# A nanobody on the helical face of a clostridial DUF2383 protein

The surface covered by this nanobody was a helical face of a DUF2383 domain-containing protein from Clostridia, where acidic and basic side chains were interspersed with a few hydrophobic ones. All structures and binding effects described here were predicted by computation, and none was measured in a laboratory.

Target sequence, possibly one domain of the protein: MDKLSQEYMLNIMFNESIDREQLLLKKYDDIFDKIKDKEIKNMLKEFSKNSREHIDILKDKMIALNIKKT

Starting nanobody (VHH): QVQLVESGGGLVQTGGSLRLSCAASGRTLSNYGVGWFRQAPGKEREFVSSILWKFDNTFYANSVKGRFTISRDNAKNTVYLQMNSLKAEDTAVYYCAATDDITGRYSDPESYAYWGQGTQVTVSS

A model of the two together, with the target as the first chain:
Amino acid sequence: MDKLSQEYMLNIMFNESIDREQLLLKKYDDIFDKIKDKEIKNMLKEFSKNSREHIDILKDKMIALNIKKT
Amino acid sequence: QVQLVESGGGLVQTGGSLRLSCAASGRTLSNYGVGWFRQAPGKEREFVSSILWKFDNTFYANSVKGRFTISRDNAKNTVYLQMNSLKAEDTAVYYCAATDDITGRYSDPESYAYWGQGTQVTVSS
Repeated sequence: MDKLSQEYMLNIMFNESIDREQLLLKKYDDIFDKIKDKEIKNMLKEFSKNSREHIDILKDKMIALNIKKT
Repeated sequence: QVQLVESGGGLVQTGGSLRLSCAASGRTLSNYGVGWFRQAPGKEREFVSSILWKFDNTFYANSVKGRFTISRDNAKNTVYLQMNSLKAEDTAVYYCAATDDITGRYSDPESYAYWGQGTQVTVSS
């Protein structure tokens, strides 16, 4: 795989991964107040924290690799 | 539109404690990401801590981990920053900020649309 093809694939992977995590955050937020089950609410709190940490790591790596978001 | 007012700043000796408050009006803060930033004279504004949405996900800058604690009181629509073991390098104007964009990066001041006026914290030896 040449350098240009790898850069193209990394660009897609990083951007799609961030978009997926952001979509999950929106879904968790949309349902959170509608849930009464305390264990499920705690699960959503954990999932939202994980998604934000993943986004943060992905964005830092994109900057280090000089890859643009979007 | 949300309006933010900081309070609780002041003069304190090294090793002391202060609690900052960020009171909001107009909108409920639990629907926002709320962050604390600080700016010392001649320096750039830097991230201190954040508490995000109703999940209450909390994040801290490495320089304040273990010393500062962010919390939210939804009944008072207020976010607090408890600052313990204060050091001279903590001297700064502290700003509260809020964002309604769940996709924004919590440590980036440009992600925040709403800002308070700031409260001065001075740590003397």

Residues are numbered sequentially along each chain, without an antibody numbering scheme. At the outset, the binder's CDR2 lay across target Tyr28 to Asp33 and Lys45 to Arg52, while CDR3 reached from target Gln22 and Lys26 over to Asp56 and Asp60. Each mutant was made from the best design so far, the incumbent, and compared with it.

## The CDR2 loop

The mutation p.Asn57Arg was predicted to be deleterious. Binder Asn57 had hydrogen-bonded to target Ser48 and to the backbone of Lys45 and Lys49, and had packed against Lys49. With arginine, no reliable binding pose emerged. A long cationic side chain was probably a poor match for a site flanked by lysines.

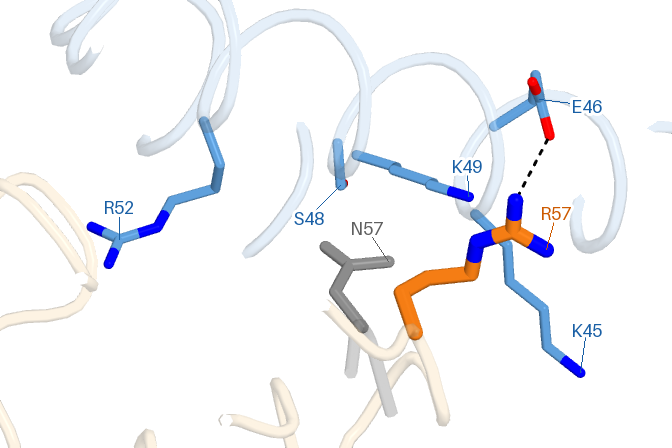
The p.Asn57Arg site near target Lys45, Ser48 and Lys49, with the old side chain in gray, the new one in orange and target residues in blue. Only one of the repeated predictions is pictured each time, with dashes for its possible hydrogen bonds; the text counts only contacts that most of the models share.

With p.Phe55Thr, the predicted effect was neutral, so the starting design remained the incumbent. The binder's phenylalanine had rested on target Tyr28, Asp29, Phe32, Lys45 and Ser48, whereas threonine reached only Phe32. Binder Asn57 also lost its bond to Ser48. New packing elsewhere, of binder Asn57, Phe59 and Arg105 on target Lys45, Glu53 and Lys59 respectively, may have compensated.

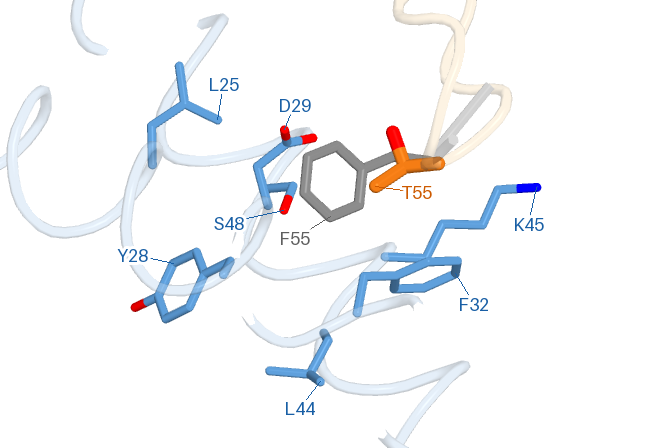
The p.Phe55Thr site with target Tyr28, Asp29, Phe32, Lys45 and Ser48.

The modelled interface deteriorated with p.Trp53Gln. Binder Trp53 had only grazed target Asp29 and Arg52, yet the mutant could not be placed on the target with confidence. Such marginal contacts did not explain the result; the tryptophan may have helped to shape its own loop.

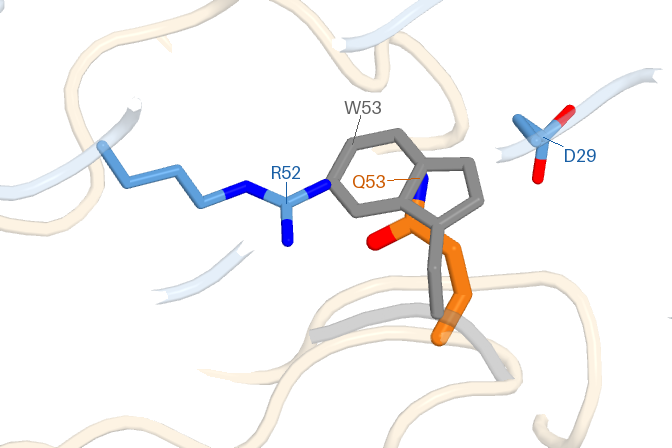
The p.Trp53Gln site beside target Asp29 and Arg52.

At the same position, p.Trp53Met was predicted to be neutral and was not carried forward. Methionine made no persistent target contact. Binder Lys54 stopped packing on target Asp33, while binder Arg105 and Tyr106 picked up target Lys59 and Arg52. Taken with the glutamine result, this suggested that the position needed hydrophobic bulk, though not necessarily a ring.

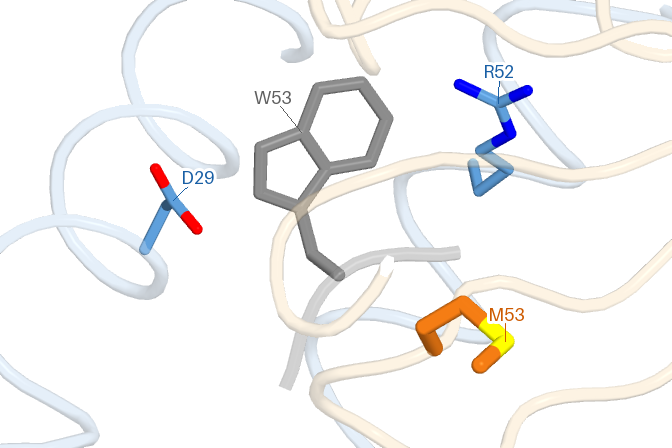
The p.Trp53Met site beside target Asp29 and Arg52.

For p.Phe55Asn, the prediction was deleterious. The phenylalanine's broad contact around target Tyr28 and Phe32 gave way to a complex with no dependable pose. Since threonine had been tolerated, smaller size alone was an unlikely cause. Threonine's methyl group may have preserved a little nonpolar contact that an amide could not supply.

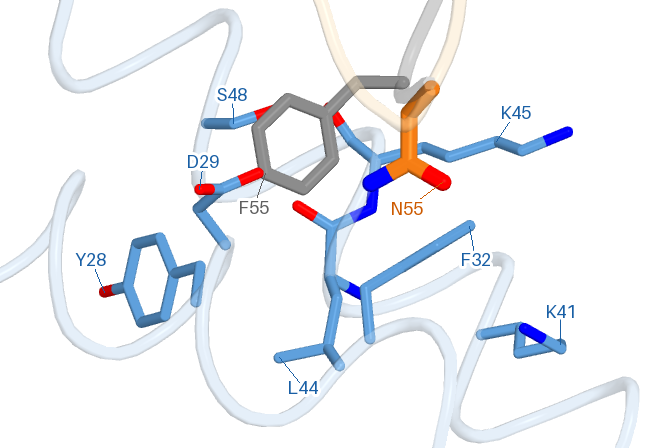
The p.Phe55Asn mutant laid onto the earlier design's pose, near target Tyr28, Asp29 and Phe32.

## Around target Arg52

The CDR3 mutation p.Tyr106Arg was predicted to be beneficial, and this mutant became the incumbent. Tyrosine had simply packed on target Asp56. Arginine kept that packing, hydrogen-bonded to Asp56 through the backbone and formed salt bridges with Glu53 and Asp56. Pairing with these acids apparently outweighed both the nearby positive charge of target Arg52 and the loss of binder Arg105's bridge to Asp56. Arg105 now lay against target Lys59 and Ile63, and binder Phe59 touched Glu53.

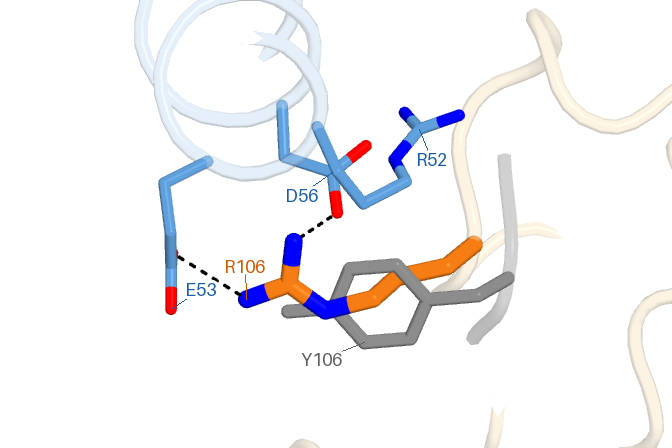
The p.Tyr106Arg site with target Arg52, Glu53 and Asp56.

Back in CDR2, p.Asn57Asp was neutral in the prediction and was set aside. Aspartate still packed on target Lys49 but lost the hydrogen bonds to Ser48 and the Lys45 backbone. Binder Phe59 came away from target Lys49, Arg52 and Glu53, while binder Arg106 gained packing on Arg52. A negative charge among lysines may have offset the losses, although no salt bridge appeared.

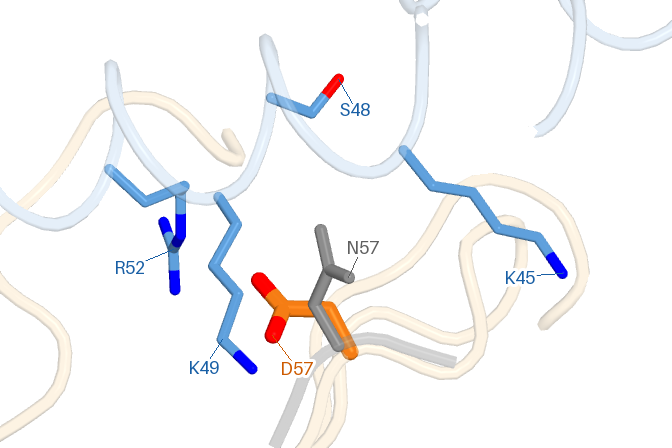
The p.Asn57Asp site with target Lys45, Ser48, Lys49 and Arg52.

The modelled interface improved greatly with p.Gly33Glu in CDR1, which joined p.Tyr106Arg in the incumbent. Glycine had made no stable contact with the target, whereas glutamate formed a salt bridge with target Arg52. No other contact changed, making that bridge the likely source of the gain. The carboxylate may also have eased repulsion between Arg52 and binder Arg106.

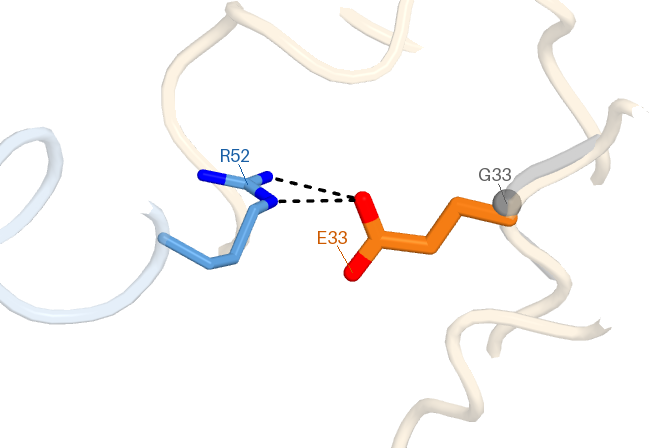
The p.Gly33Glu site and target Arg52.

Nearby, p.Asn31Thr had a neutral predicted effect, and the incumbent stood. Binder Asn31 had had no lasting partner on the target, and threonine added packing against target Asp29. A small contact with an acidic side chain, without a complementary charge, seemed to be worth little.

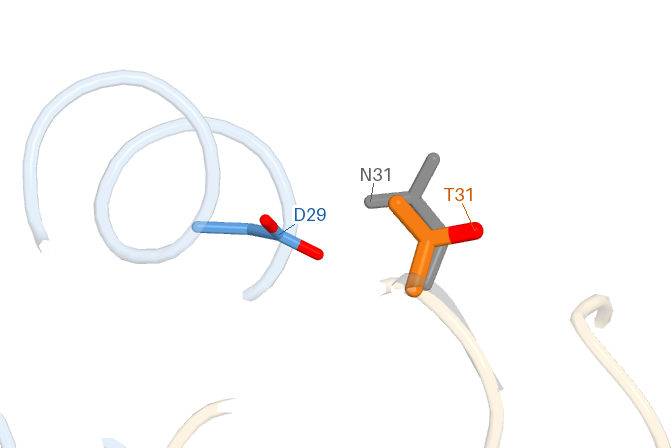
The p.Asn31Thr site beside target Asp29, with the old binder laid onto the new pose.

The conservative p.Arg106Lys was also predicted to be neutral, so arginine stayed. Lysine retained the salt bridges to target Glu53 and Asp56, along with the packing and backbone hydrogen bond at Asp56, and it packed on Arg52. Binder Arg105 and Ser107 gained contacts with Asp56 as well. A positive charge on a long side chain appeared to matter more than which group carried it.

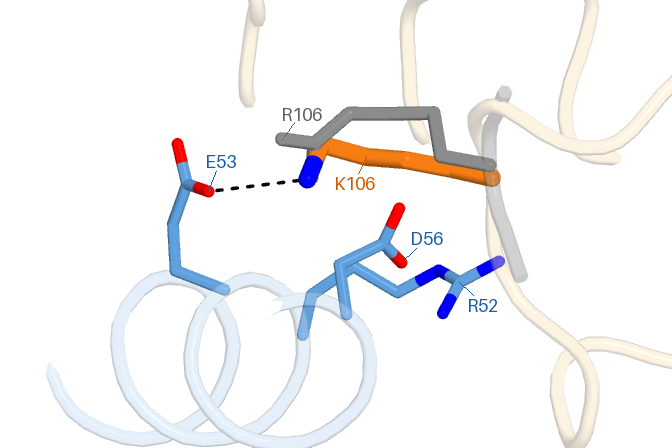
The p.Arg106Lys site with target Arg52, Glu53 and Asp56.

## CDR3 across the helices

With p.Arg105Tyr the modelled interface improved, and the mutation was added to the incumbent. Arginine had packed on target Lys59 and Ile63 and formed a salt bridge with Asp60. Tyrosine traded the bridge for a hydrogen bond to Asp60 and spread over Asp56, Lys59, Asp60 and Ile63. Binder Thr103 also gained packing on target Leu25. The ring probably covered this stretch of helix better, without bringing a positive charge up to Lys59.

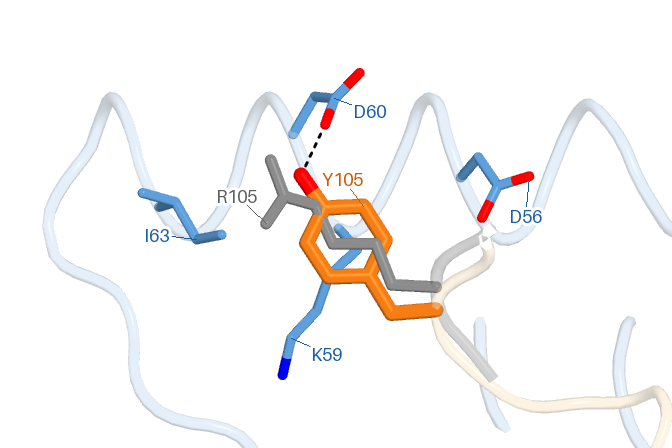
The p.Arg105Tyr site with target Asp56, Lys59, Asp60 and Ile63.

Removing a methyl group through p.Thr103Ser was predicted to be deleterious. Serine kept the backbone hydrogen bond and packing at target Gln22, but lost threonine's contacts with Leu25 and Lys26. The methyl had presumably supplied that nonpolar packing, and a new contact between binder Leu52 and target Arg52 did not make up for it.

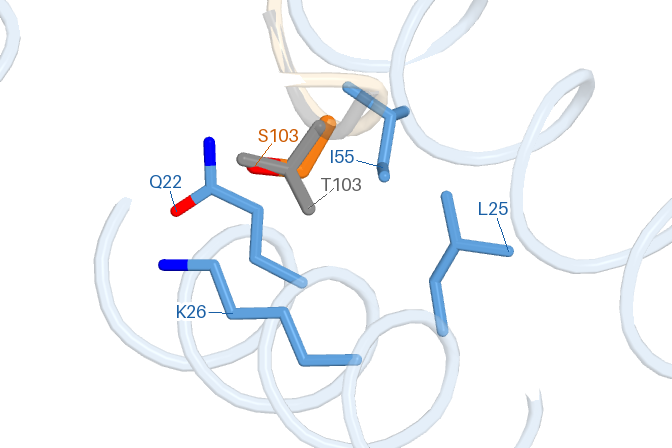
The p.Thr103Ser site with target Gln22, Leu25 and Lys26.

Next door, p.Ile102Asn caused the modelled interface to deteriorate. The backbone hydrogen bond to target Arg52 survived, but isoleucine's packing on Leu25 and Asp29 vanished. Binder Leu52 and Lys54 gained contacts with target Arg52 and Asp29 respectively. Even so, a polar amide seemed a poor substitute for a branched hydrocarbon against Leu25.

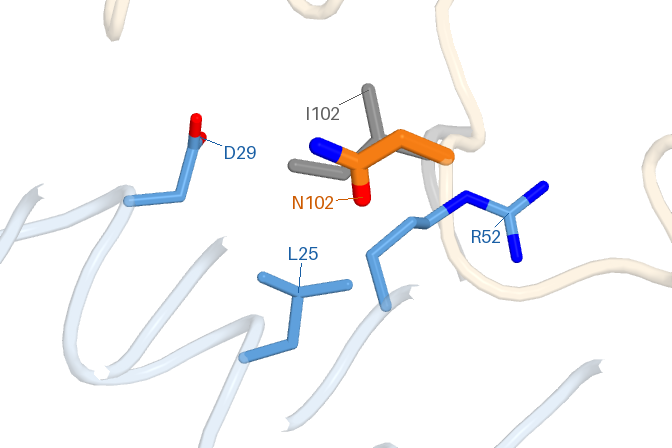
The p.Ile102Asn site with target Leu25, Asp29 and Arg52.

The predicted effect of p.Tyr105Asn was strongly deleterious. Asparagine still hydrogen-bonded to target Asp60 but gave up all of the ring's packing from Asp56 to Ile63. Binder Thr103 lost target Leu25, although binder Asn57 regained its bond to Ser48. The hydrogen bond to Asp60 was therefore not enough, and much of tyrosine's value probably lay in the surface it covered.

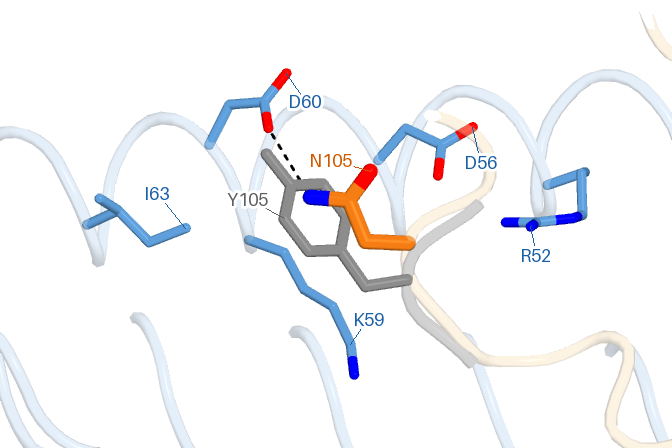
The p.Tyr105Asn site with target Asp56, Lys59, Asp60 and Ile63.

The modelled interface deteriorated sharply with the reversion p.Arg106Tyr. Tyrosine packed on target Arg52 and Asp56 and kept the backbone hydrogen bond, but the salt bridges to Glu53 and Asp56 were gone. Binder Tyr105 also lost target Asp60, and Thr103 lost Leu25, despite some new contacts such as Tyr105 on target Ile55. Arginine thus appeared both to pair with the acids and to help seat its neighbours.

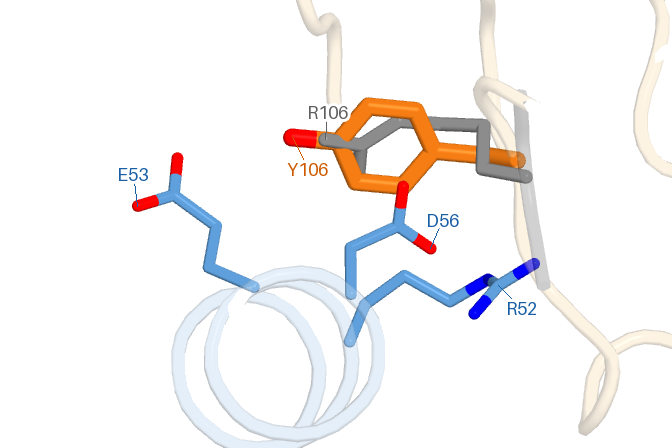
The p.Arg106Tyr site with target Arg52, Glu53 and Asp56.

Reversing the charge with p.Arg106Glu was predicted to be strongly deleterious. Glutamate only packed on target Arg52, losing every interaction with Glu53 and Asp56, which probably repelled it. Binder Gly104 also lost its backbone hydrogen bond to Arg52. New CDR2 contacts with target Asp29, Lys45 and Ser48 did not compensate, and arginine was retained.

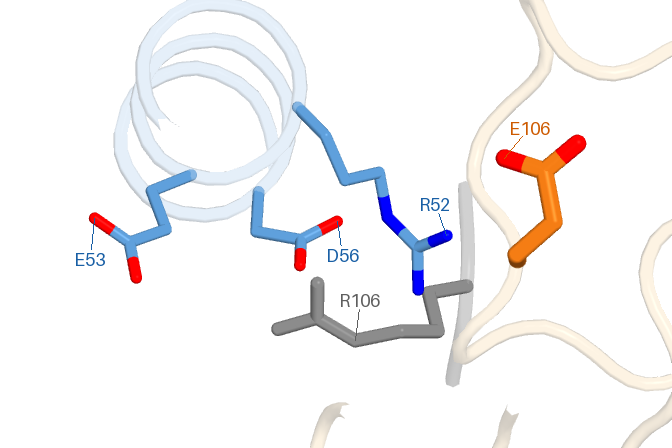
The p.Arg106Glu site with target Arg52, Glu53 and Asp56.

## The assembled interface

The best design overall was p.Gly33Glu + p.Arg105Tyr + p.Tyr106Arg. Its modelled interface was greatly improved over the start, although confidence in that structure was only moderate.

Final sequence: QVQLVESGGGLVQTGGSLRLSCAASGRTLSNYEVGWFRQAPGKEREFVSSILWKFDNTFYANSVKGRFTISRDNAKNTVYLQMNSLKAEDTAVYYCAATDDITGYRSDPESYAYWGQGTQVTVSS

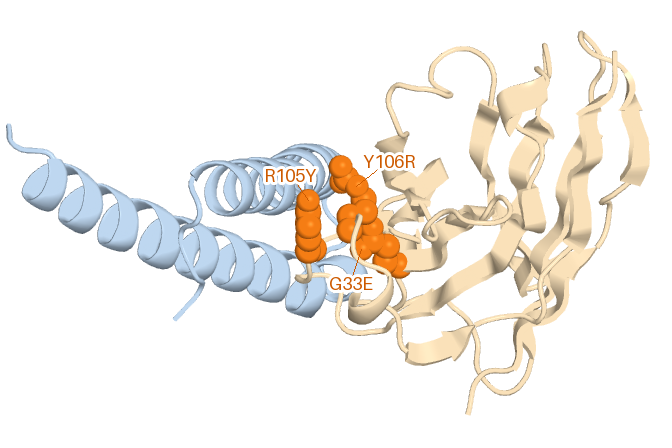
The whole final complex, with the target in pale blue, the binder in pale orange and the side chains that differ from the start as orange spheres.

## What this target wants

The predictions favored complementary charges around the middle of the patch: glutamate at binder position 33 for target Arg52, and arginine or lysine at 106 for target Glu53 and Asp56. On either side they favored packing, with binder Tyr105 along the helix from Asp56 to Ile63, and binder Ile102 and Thr103 against target Leu25.

In CDR2, the predictions accepted tryptophan or methionine at 53, phenylalanine or threonine at 55, and asparagine or aspartate at 57. Binder Lys54 bridged target Asp29 and Asp33, and binder Phe59 packed on Lys49 and Arg52, but neither was mutated, so their importance remained untested.

The choices they disfavored were polar amides at binder positions 53, 55, 102 and 105, serine at 103, arginine at 57 beside the target's lysines, and tyrosine or glutamate in place of the positive charge at 106.